# Reading an antibody interface on a TusA-related sulfurtransferase

An arginine in a loop of the target, a TusA-related sulfurtransferase from Bacillota, lay where the two chains of an antibody Fv met. The heavy chain (HC) hydrogen-bonded to its backbone, while the light chain (LC) packed against it and paired with its charge. All structures here were predicted, and all binding changes were computed from them rather than measured.

Target sequence: MTKQEFLKKIDTDKLNIGEYIIILDKLSDAPLVLGCVYDQGVWNVYETRERGGHFIIKKIDNEDEAFDYFYKIVLSQHNRLNN

Starting Fv: VH: EVQLVQSGAEVKKPGSSVKVSCKASGYTFNDHDISWVRQAPGQGLEWMGVISTNYDPTNYAQKFQGRVTITADESTSTAYMELSSLRSEDTAVYYCARGTKKIVGLLDYWGQGTLVTVSS VL: NFMLTQPHSVSESPGKTVTISCTRSSGSIDSNFVQWYQQRPGSAPTTVIYEGKYRPSGVPDRFSGSIDSSSNSASLTISGLKTEDEADYYCQSYDSEEYYIVFGGGTKLTVL

Predicted structure:
């Protein structure tokens, strides 16, 4: 899915990721971020935890593949928090 | 309360495979990644790989790529490390270690270690 | 990936202070947290310092950690050295570009 399709799907699906926030415009070092951002020619799917800044989960060239993968990450966090 | 209990020592022949288990207790298994670390006799700690129980499940050190497989069974709270095509230099103590979900990179609890001896 | 270099061995007398260095080969030591593990013979490693400076519960306050940006290194300092501190010590960090854990080569501490 494209970035815009992802944004619509998240709004429709009403996923609960708790204290995590989604950031799509930069590699953030803020606590508890799930992000997918185009930087240096590639899509960076990344996470931050409470401390330690960001780490890259996966670098993906194709936008549709990046946001398909990132949706799985967001869904996984939703499923963890609803246990 | 947190415990990582590993399977017992093994003696293996060159060219065979070994599968070491790591049973976790005292915490929610899916909340923490598991790393595998080995130590040859008289040598340092060597990271082999990690399984994330939530995301894309594994990442391996390049040295072990193609020979190591790390898996997990959520229903039994058990992680596994399998090393194939064993050689004498694979003789080591193999540890599992738990990552934290709060602090990137910290291995806060370790298993007791499993000695794997590879000899003809 | 980067390497972490430690001295192979250090020794000091009881009651004295020892410092173990951990130098990062590429990228900044400040980019990623540094942990320190103690390993006694026949035992699994245990954490003595995390995030470069914090002690887990139960670790004596004579153990301290520091980061030196100018030398691109971390240090473990043990003051009031005791014979029970005789062990192997490992620094450890991670690579932000992928979840990849890096250990230093280890330092054997002898207490004479």
């Amino acid at each position: 899915m494209t970035k815009q399709e992802f944004l619509k799907k998240i709004d429709t699906d009403k996923l609960n990721i708790g204290e995590y926030i989604i950031i799509l415009d930069k590699l953030s070092d803020a606590p508890l971020v799930l992000g997918c951002v185009y930087d240096q020619g590639v899509w960076n799917v990344y996470e931050t935890r409470e401390r330690g800044g960001h780490f890259i989960i996966k670098k993906i060239d194709n936008e549709d593949e990046a946001f398909d993968y990132f949706y799985k990450i967001v869904l996984s966090q939703h499923n963890r928090l609803n246990n | 309360e947190v415990q990582l209990v590993q399977s017992g020592a093994e003696v293996k022949k060159p060219g065979s495979s070994v599968k070491v288990s790591c049973k976790a207790s005292g915490y929610t298994f899916n909340d923490h990644d598991i790393s595998w670390v080995r130590q040859a006799p008289g040598q340092g700690l060597e990271w082999m790989g990690v399984i994330s129980t939530n995301y894309d499940p594994t990442n391996y050190a390049q040295k072990f790529q193609g020979r190591v497989t790390i898996t997990a069974d959520e229903s039994t709270s058990t992680a596994y490390m399998e090393l194939s095509s064993l050689r004498s230099e694979d003789t080591a103590v193999y540890y599992c270690a738990r990552g934290t979900k709060k602090i990137v990179g910290l291995l806060d609890y370790w298993g007791q270690g499993t000695l794997v001896t590879v000899s003809s | 990936n980067f390497m972490l270099t430690q001295p192979h061995s250090v020794s000091e007398s009881p009651g004295k202070t020892v410092t173990i260095s951990c130098t990062r080969s590429s990228g900044s030591i400040d980019s990623n947290f540094v942990q320190w593990y103690q390993q006694r013979p026949g035992s699994a490693p245990t954490t003595v310092i995390y995030e470069g400076k914090y002690r887990p519960s139960g670790v004596p306050d004579r153990f301290s950690g520091s980061i030196d940006s100018s030398s691109n290194s971390a240090s473990l300092t043990i003051s009031g050295l005791k014979t029970e501190d005789e062990a192997d010590y490992y620094c450890q960090s991670y690579d932000s570009e992928e979840y990849y854990i890096v250990f230093g080569g280890g330092t054997k501490l002898t207490v004479l």

Numbering runs sequentially along each chain, and residues without an HC or LC label belong to the target. The arginine was R51, in the loop from R49 to G53. The site also included strand residues, among them E47 and H54 to I57, and a helical face bearing I73, S76, Q77 and R80. Each mutant was compared with the baseline, the best design up to that point.

## HC CDR3 and the arginine loop

HC K101E reversed the charge of a lysine that only grazed R49. The binder carrying it was predicted to underperform the baseline by a wide margin. No reliable bound arrangement emerged, and the lysine's faint contact did not explain so large a loss.

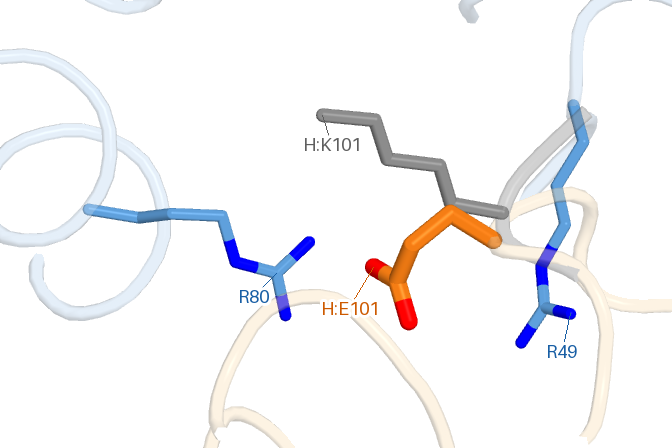
HC K101E laid onto the earlier design's pose, with the old side chain in gray, the new one in orange, and target R49 and R80 in blue. These views use one predicted model apiece and draw its polar contacts as dashes; some don't hold up in repeat predictions, and the text doesn't count them.

HC K102R replaced a lysine that lay against E50 and made backbone-to-backbone hydrogen bonds with E50 and R51. This mutant was expected to bind far worse, and it could not be placed on the target with confidence. Since the charge was preserved, the broader guanidinium group may have fitted poorly beside the loop.

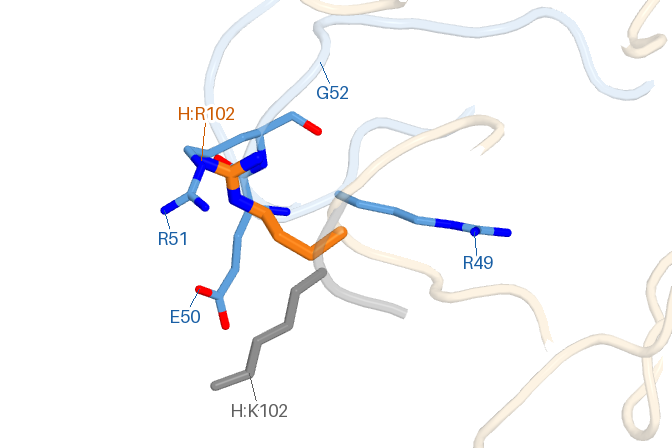
HC K102R laid onto the earlier design's pose, with target R49, E50, R51 and G52.

## HC CDR2 and LC CDR3 across the site

HC N54D altered an asparagine that had a backbone hydrogen bond to S76 and both packed against and hydrogen-bonded to R80. All told, the mutant was predicted to bind about as well as the baseline, and it was not kept. Aspartate only brushed S76 and R80, and HC K102 lost its backbone bond to E50. Placing an acid near an arginine had not produced a salt bridge.

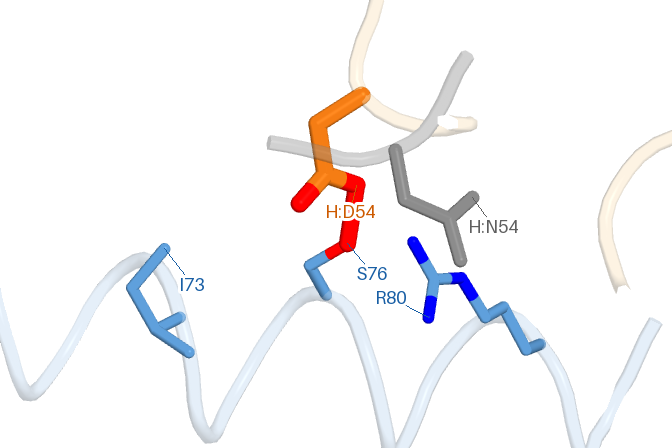
HC N54D with target I73, S76 and R80.

LC Y94P removed a tyrosine that hydrogen-bonded to the backbone of G52. Modelled recognition of the target was far poorer than in the baseline, with no dependable placement of the binder. Proline could not supply that bond and may also have distorted LC CDR3.

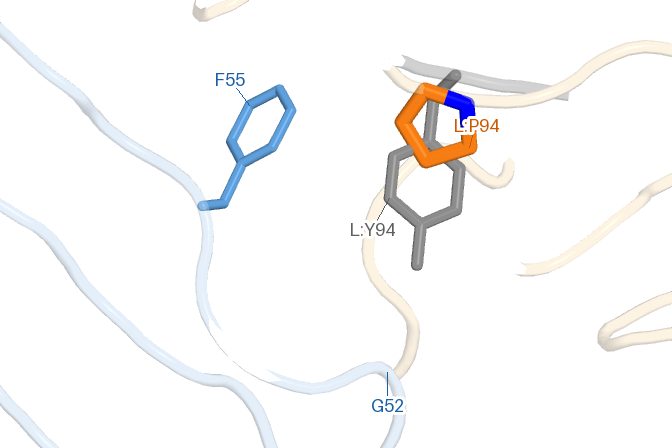
LC Y94P with target G52 and F55.

LC E97Y took away a glutamate that formed a salt bridge with K59. Following this substitution, the binder was expected to hold about as tightly as the baseline, which stayed unchanged. Tyrosine made only glancing contact with I56 and K59, but LC E98 took over the salt bridge. HC T58 gained packing against I57 and LC S96 against H54, while HC N54 let go of R80. These changes plausibly cancelled out.

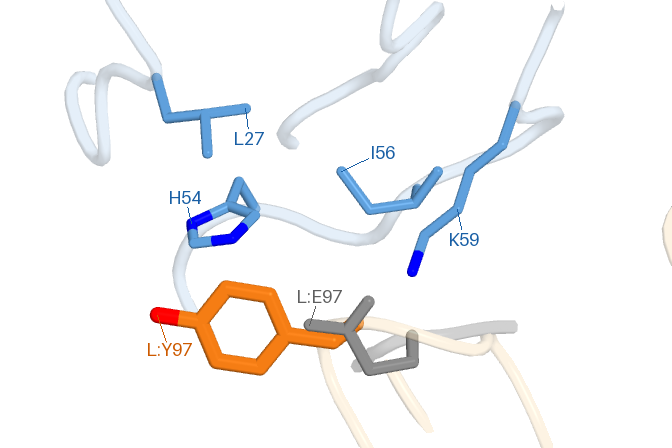
LC E97Y with target L27, H54, I56 and K59.

HC P57V changed a proline that had no consistent contact with the target. Predicted binding was enhanced, and this mutant became the baseline. Valine rested against the target's I57, as HC Y55 now did too. The benefit may have come from that packing or from freeing the backbone of proline's constraint.

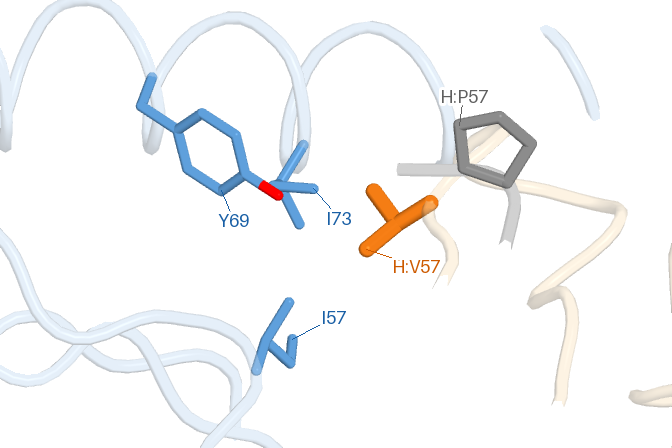
HC P57V with target I57, Y69 and I73.

## LC CDR3 where loop meets strand

LC S96D replaced a serine that packed against H54, hydrogen-bonded to its backbone, and shared a backbone-to-backbone bond with I56. The binder carrying it underperformed the baseline in computed binding. Aspartate kept the packing and the I56 bond but lost the bond to H54, perhaps because a carboxylate cannot donate a hydrogen bond as a hydroxyl can.

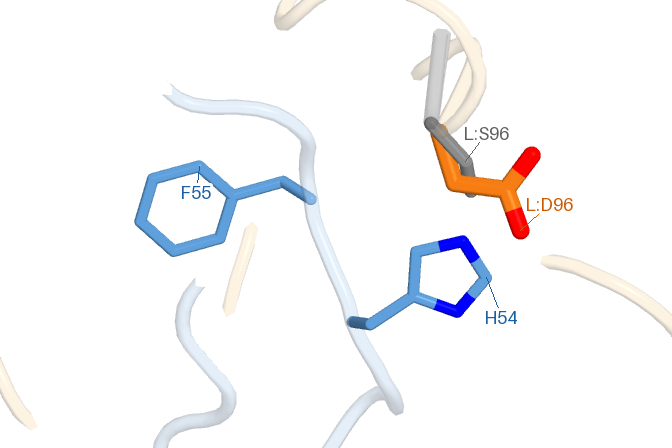
LC S96D with target H54 and F55.

LC Y94T put threonine in place of a tyrosine that, in this baseline, had no persistent target contact. The mutant was expected to bind worse. Threonine made no lasting contact either, and HC Y55 lost its packing against S76. The tyrosine may have helped indirectly, by supporting the shape of the binding surface.

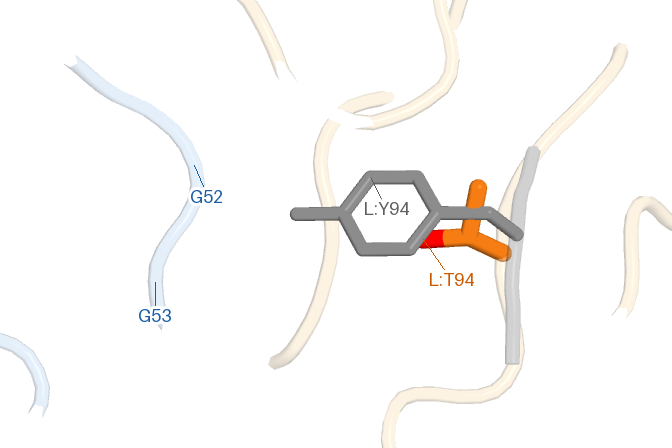
LC Y94T with target G52 and G53.

LC Y94S exchanged the same tyrosine for a still smaller side chain. Overall, this mutant was predicted to bind more weakly. Serine also lacked a steady partner, so the contacts offered no explanation. Taken together, the proline, threonine and serine results suggested that the large ring mattered and that a hydroxyl alone was not enough.

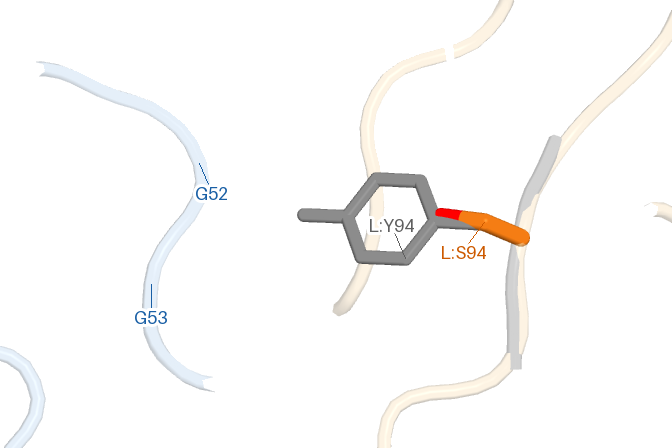
LC Y94S with target G52 and G53.

## HC CDR2 against the helix

HC N54D was tried again, now alongside HC V57, where the asparagine hydrogen-bonded to Q77 and leaned on R80. Predicted recognition was about equal to that of the baseline, so asparagine stayed. Aspartate merely skimmed S76, Q77 and R80, and HC Y55 lost its packing against S76. HC K101 gained a salt bridge with E47 but also pressed against the like-charged R49, a trade that apparently brought no net benefit.

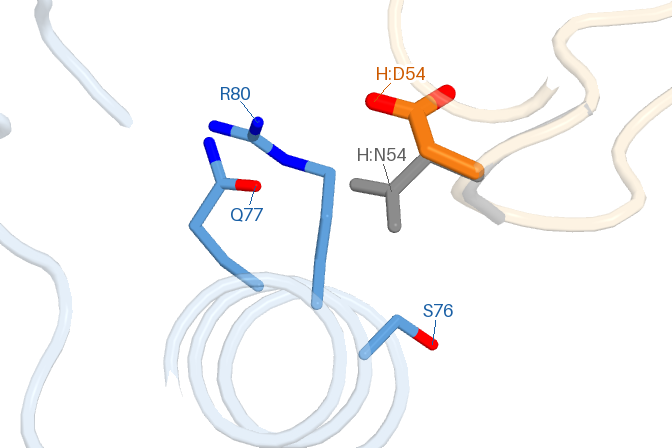
HC N54D with target S76, Q77 and R80.

HC N54I swapped that asparagine, with its Q77 bond and R80 contact, for a branched hydrophobic residue. Following the substitution, the binder was predicted to hold the target more tightly, and it became the baseline, carrying HC I54 and HC V57. Isoleucine packed against S76, Q77 and R80, and HC Y55 gained packing and a hydrogen bond with Q77. This fit seemingly outweighed a new approach of HC K101 to the like-charged R80. Glutamine and arginine have carbon stems that can offer a nonpolar surface beneath their polar tips.

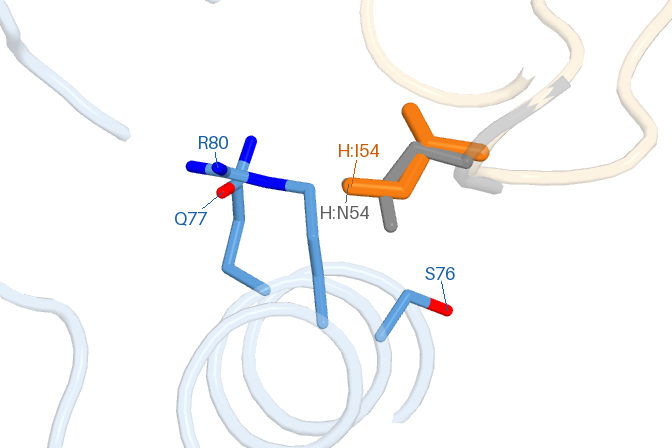
HC N54I with target S76, Q77 and R80.

## The LC beside R51 and H54

LC Y50A trimmed a framework tyrosine that scarcely reached R51. Computed binding was essentially unaffected, and the substitution was not carried forward. Alanine made no stable target contact, which suggested that the ring's light touch had contributed little.

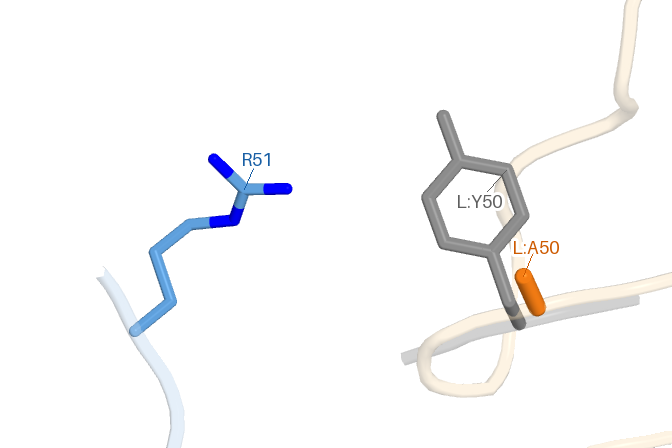
LC Y50A with target R51.

LC S96K put a long, positive side chain in place of the serine that packed against H54 and bonded to the backbones of H54 and I56. This binder was predicted to underperform the baseline severely. Lysine kept the H54 packing and formed a salt bridge with D29, but both hydrogen bonds disappeared. So did the packing of LC F33 against R51 and the bridge from LC E97 to K59. One new ion pair apparently could not repay that wider disruption.

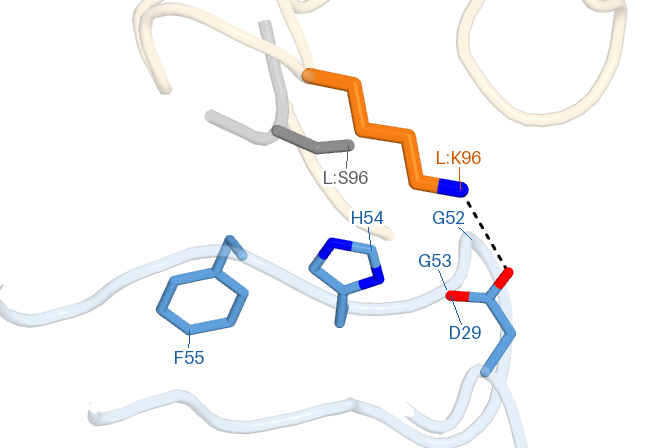
LC S96K with target D29, G52, G53, H54 and F55.

## The HC across helix, strand and loop

HC Y55W enlarged a tyrosine that hydrogen-bonded to E47 and Q77 and nestled against both, as well as I57, I73 and S76. The mutant was expected to bind far worse. Tryptophan retained the contacts with E47, I57 and I73 and reached L34, but both it and HC I54 lost their hold on S76 and Q77. The larger ring probably eased HC CDR2 away from that part of the helix.

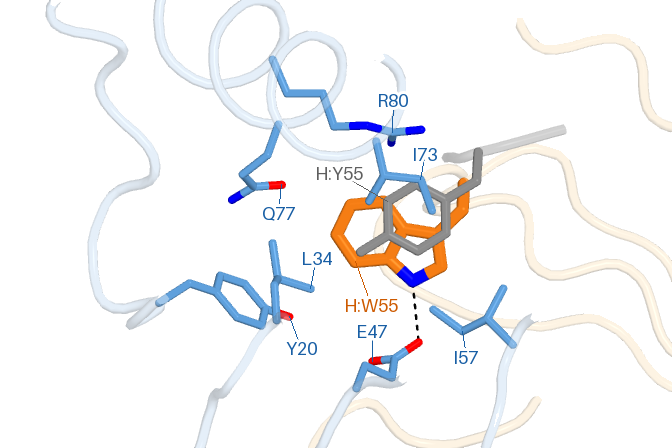
HC Y55W with target Y20, L34, E47, I57, I73, Q77 and R80.

HC I54Y placed an aromatic ring where isoleucine had lain across S76, Q77 and R80. All told, modelled binding was weaker. Tyrosine made a backbone hydrogen bond to S76 but packed only against R80, suggesting that a compact, branched shape followed the helix better than a long, flat one.

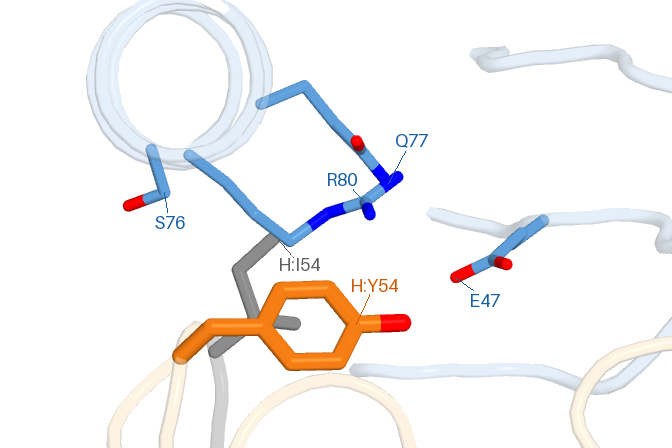
HC I54Y with target E47, S76, Q77 and R80.

HC V57A shortened a valine that by now only grazed the target's I57 and Y69. Predicted recognition improved, and this mutant became the baseline. Alanine touched those residues just as lightly, but HC N59 gained a hydrogen bond to the backbone of I57, and LC E97 exchanged its K59 salt bridge for a backbone hydrogen bond. With alanine ahead of valine and valine ahead of proline, backbone freedom and room for neighbours seemed more useful here than side-chain packing.

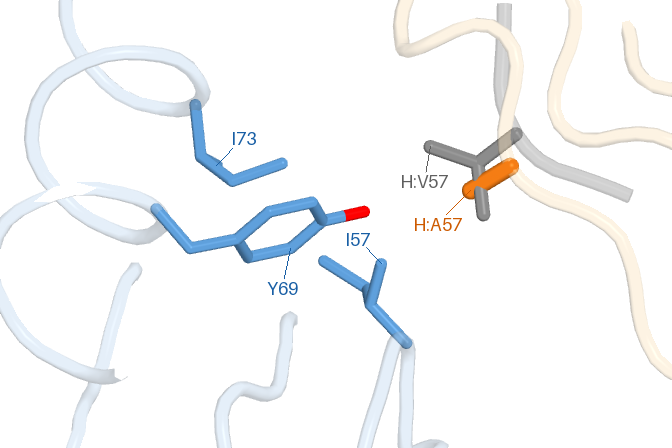
HC V57A with target I57, Y69 and I73.

HC T100D introduced an acid at a threonine whose backbone hydrogen-bonded to R49. Following this substitution, the binder was expected to hold about as tightly as the baseline, and threonine was retained. Aspartate preserved the bond and added no salt bridge, consistent with a contact that depended on the main chain.

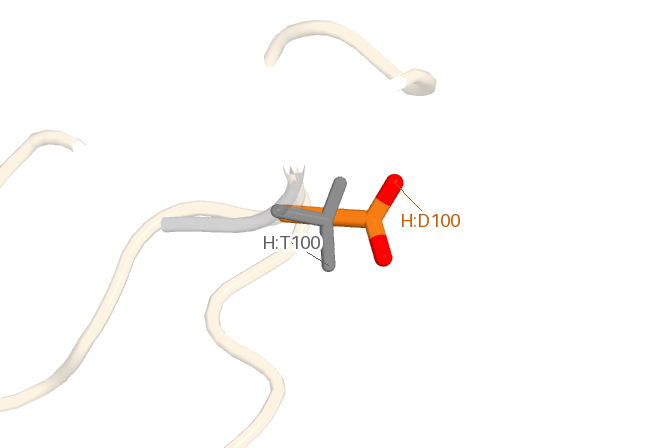
HC T100D, with no target residue near enough to be drawn.

## The interface as a whole

The best design of the series differed from the start by HC N54I and HC P57A, the latter by way of valine. Its interface was modelled with confidence, and its predicted binding was far better than that of the starting Fv.

Final Fv: VH: EVQLVQSGAEVKKPGSSVKVSCKASGYTFNDHDISWVRQAPGQGLEWMGVISTIYDATNYAQKFQGRVTITADESTSTAYMELSSLRSEDTAVYYCARGTKKIVGLLDYWGQGTLVTVSS VL: NFMLTQPHSVSESPGKTVTISCTRSSGSIDSNFVQWYQQRPGSAPTTVIYEGKYRPSGVPDRFSGSIDSSSNSASLTISGLKTEDEADYYCQSYDSEEYYIVFGGGTKLTVL

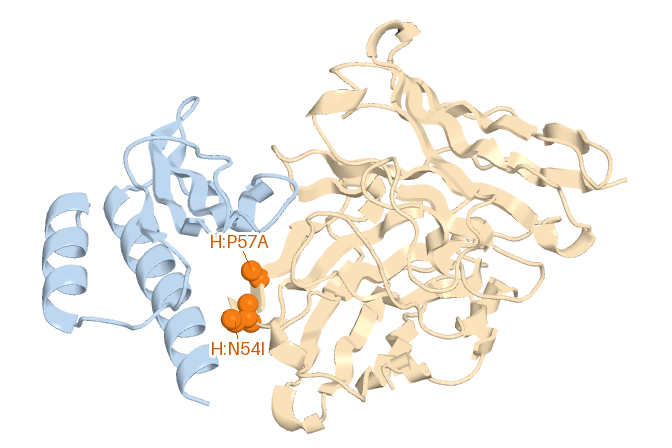
The whole final complex, with the target in pale blue, the binder in pale orange, and side chains that differ from the start as orange spheres.

Against the helix and adjoining strand residues, the predictions favored a branched hydrophobic side chain at HC 54, tyrosine at HC 55 and a small residue at HC 57. Along the arginine loop and the strand that followed it, they favored lysines at HC 101 and HC 102, tyrosine at LC 94 and a small hydrogen-bond donor, serine, at LC 96. HC D33 paired with R49, HC V104 lay along the loop, and LC F33 and LC E51 held R51, although no substitution tested these four. LC 50, LC 97 and HC 100 each tolerated the one change tried.

The predictions argued against larger rings at HC 54 and HC 55, proline at HC 57, either charge at LC 96, and smaller residues at LC 94. They also disfavored glutamate at HC 101 and even arginine at HC 102. Despite the site's many arginines, no added acid improved predicted binding, and the favored side chains were those that seemed to fit the surface while leaving room for their neighbours' hydrogen bonds.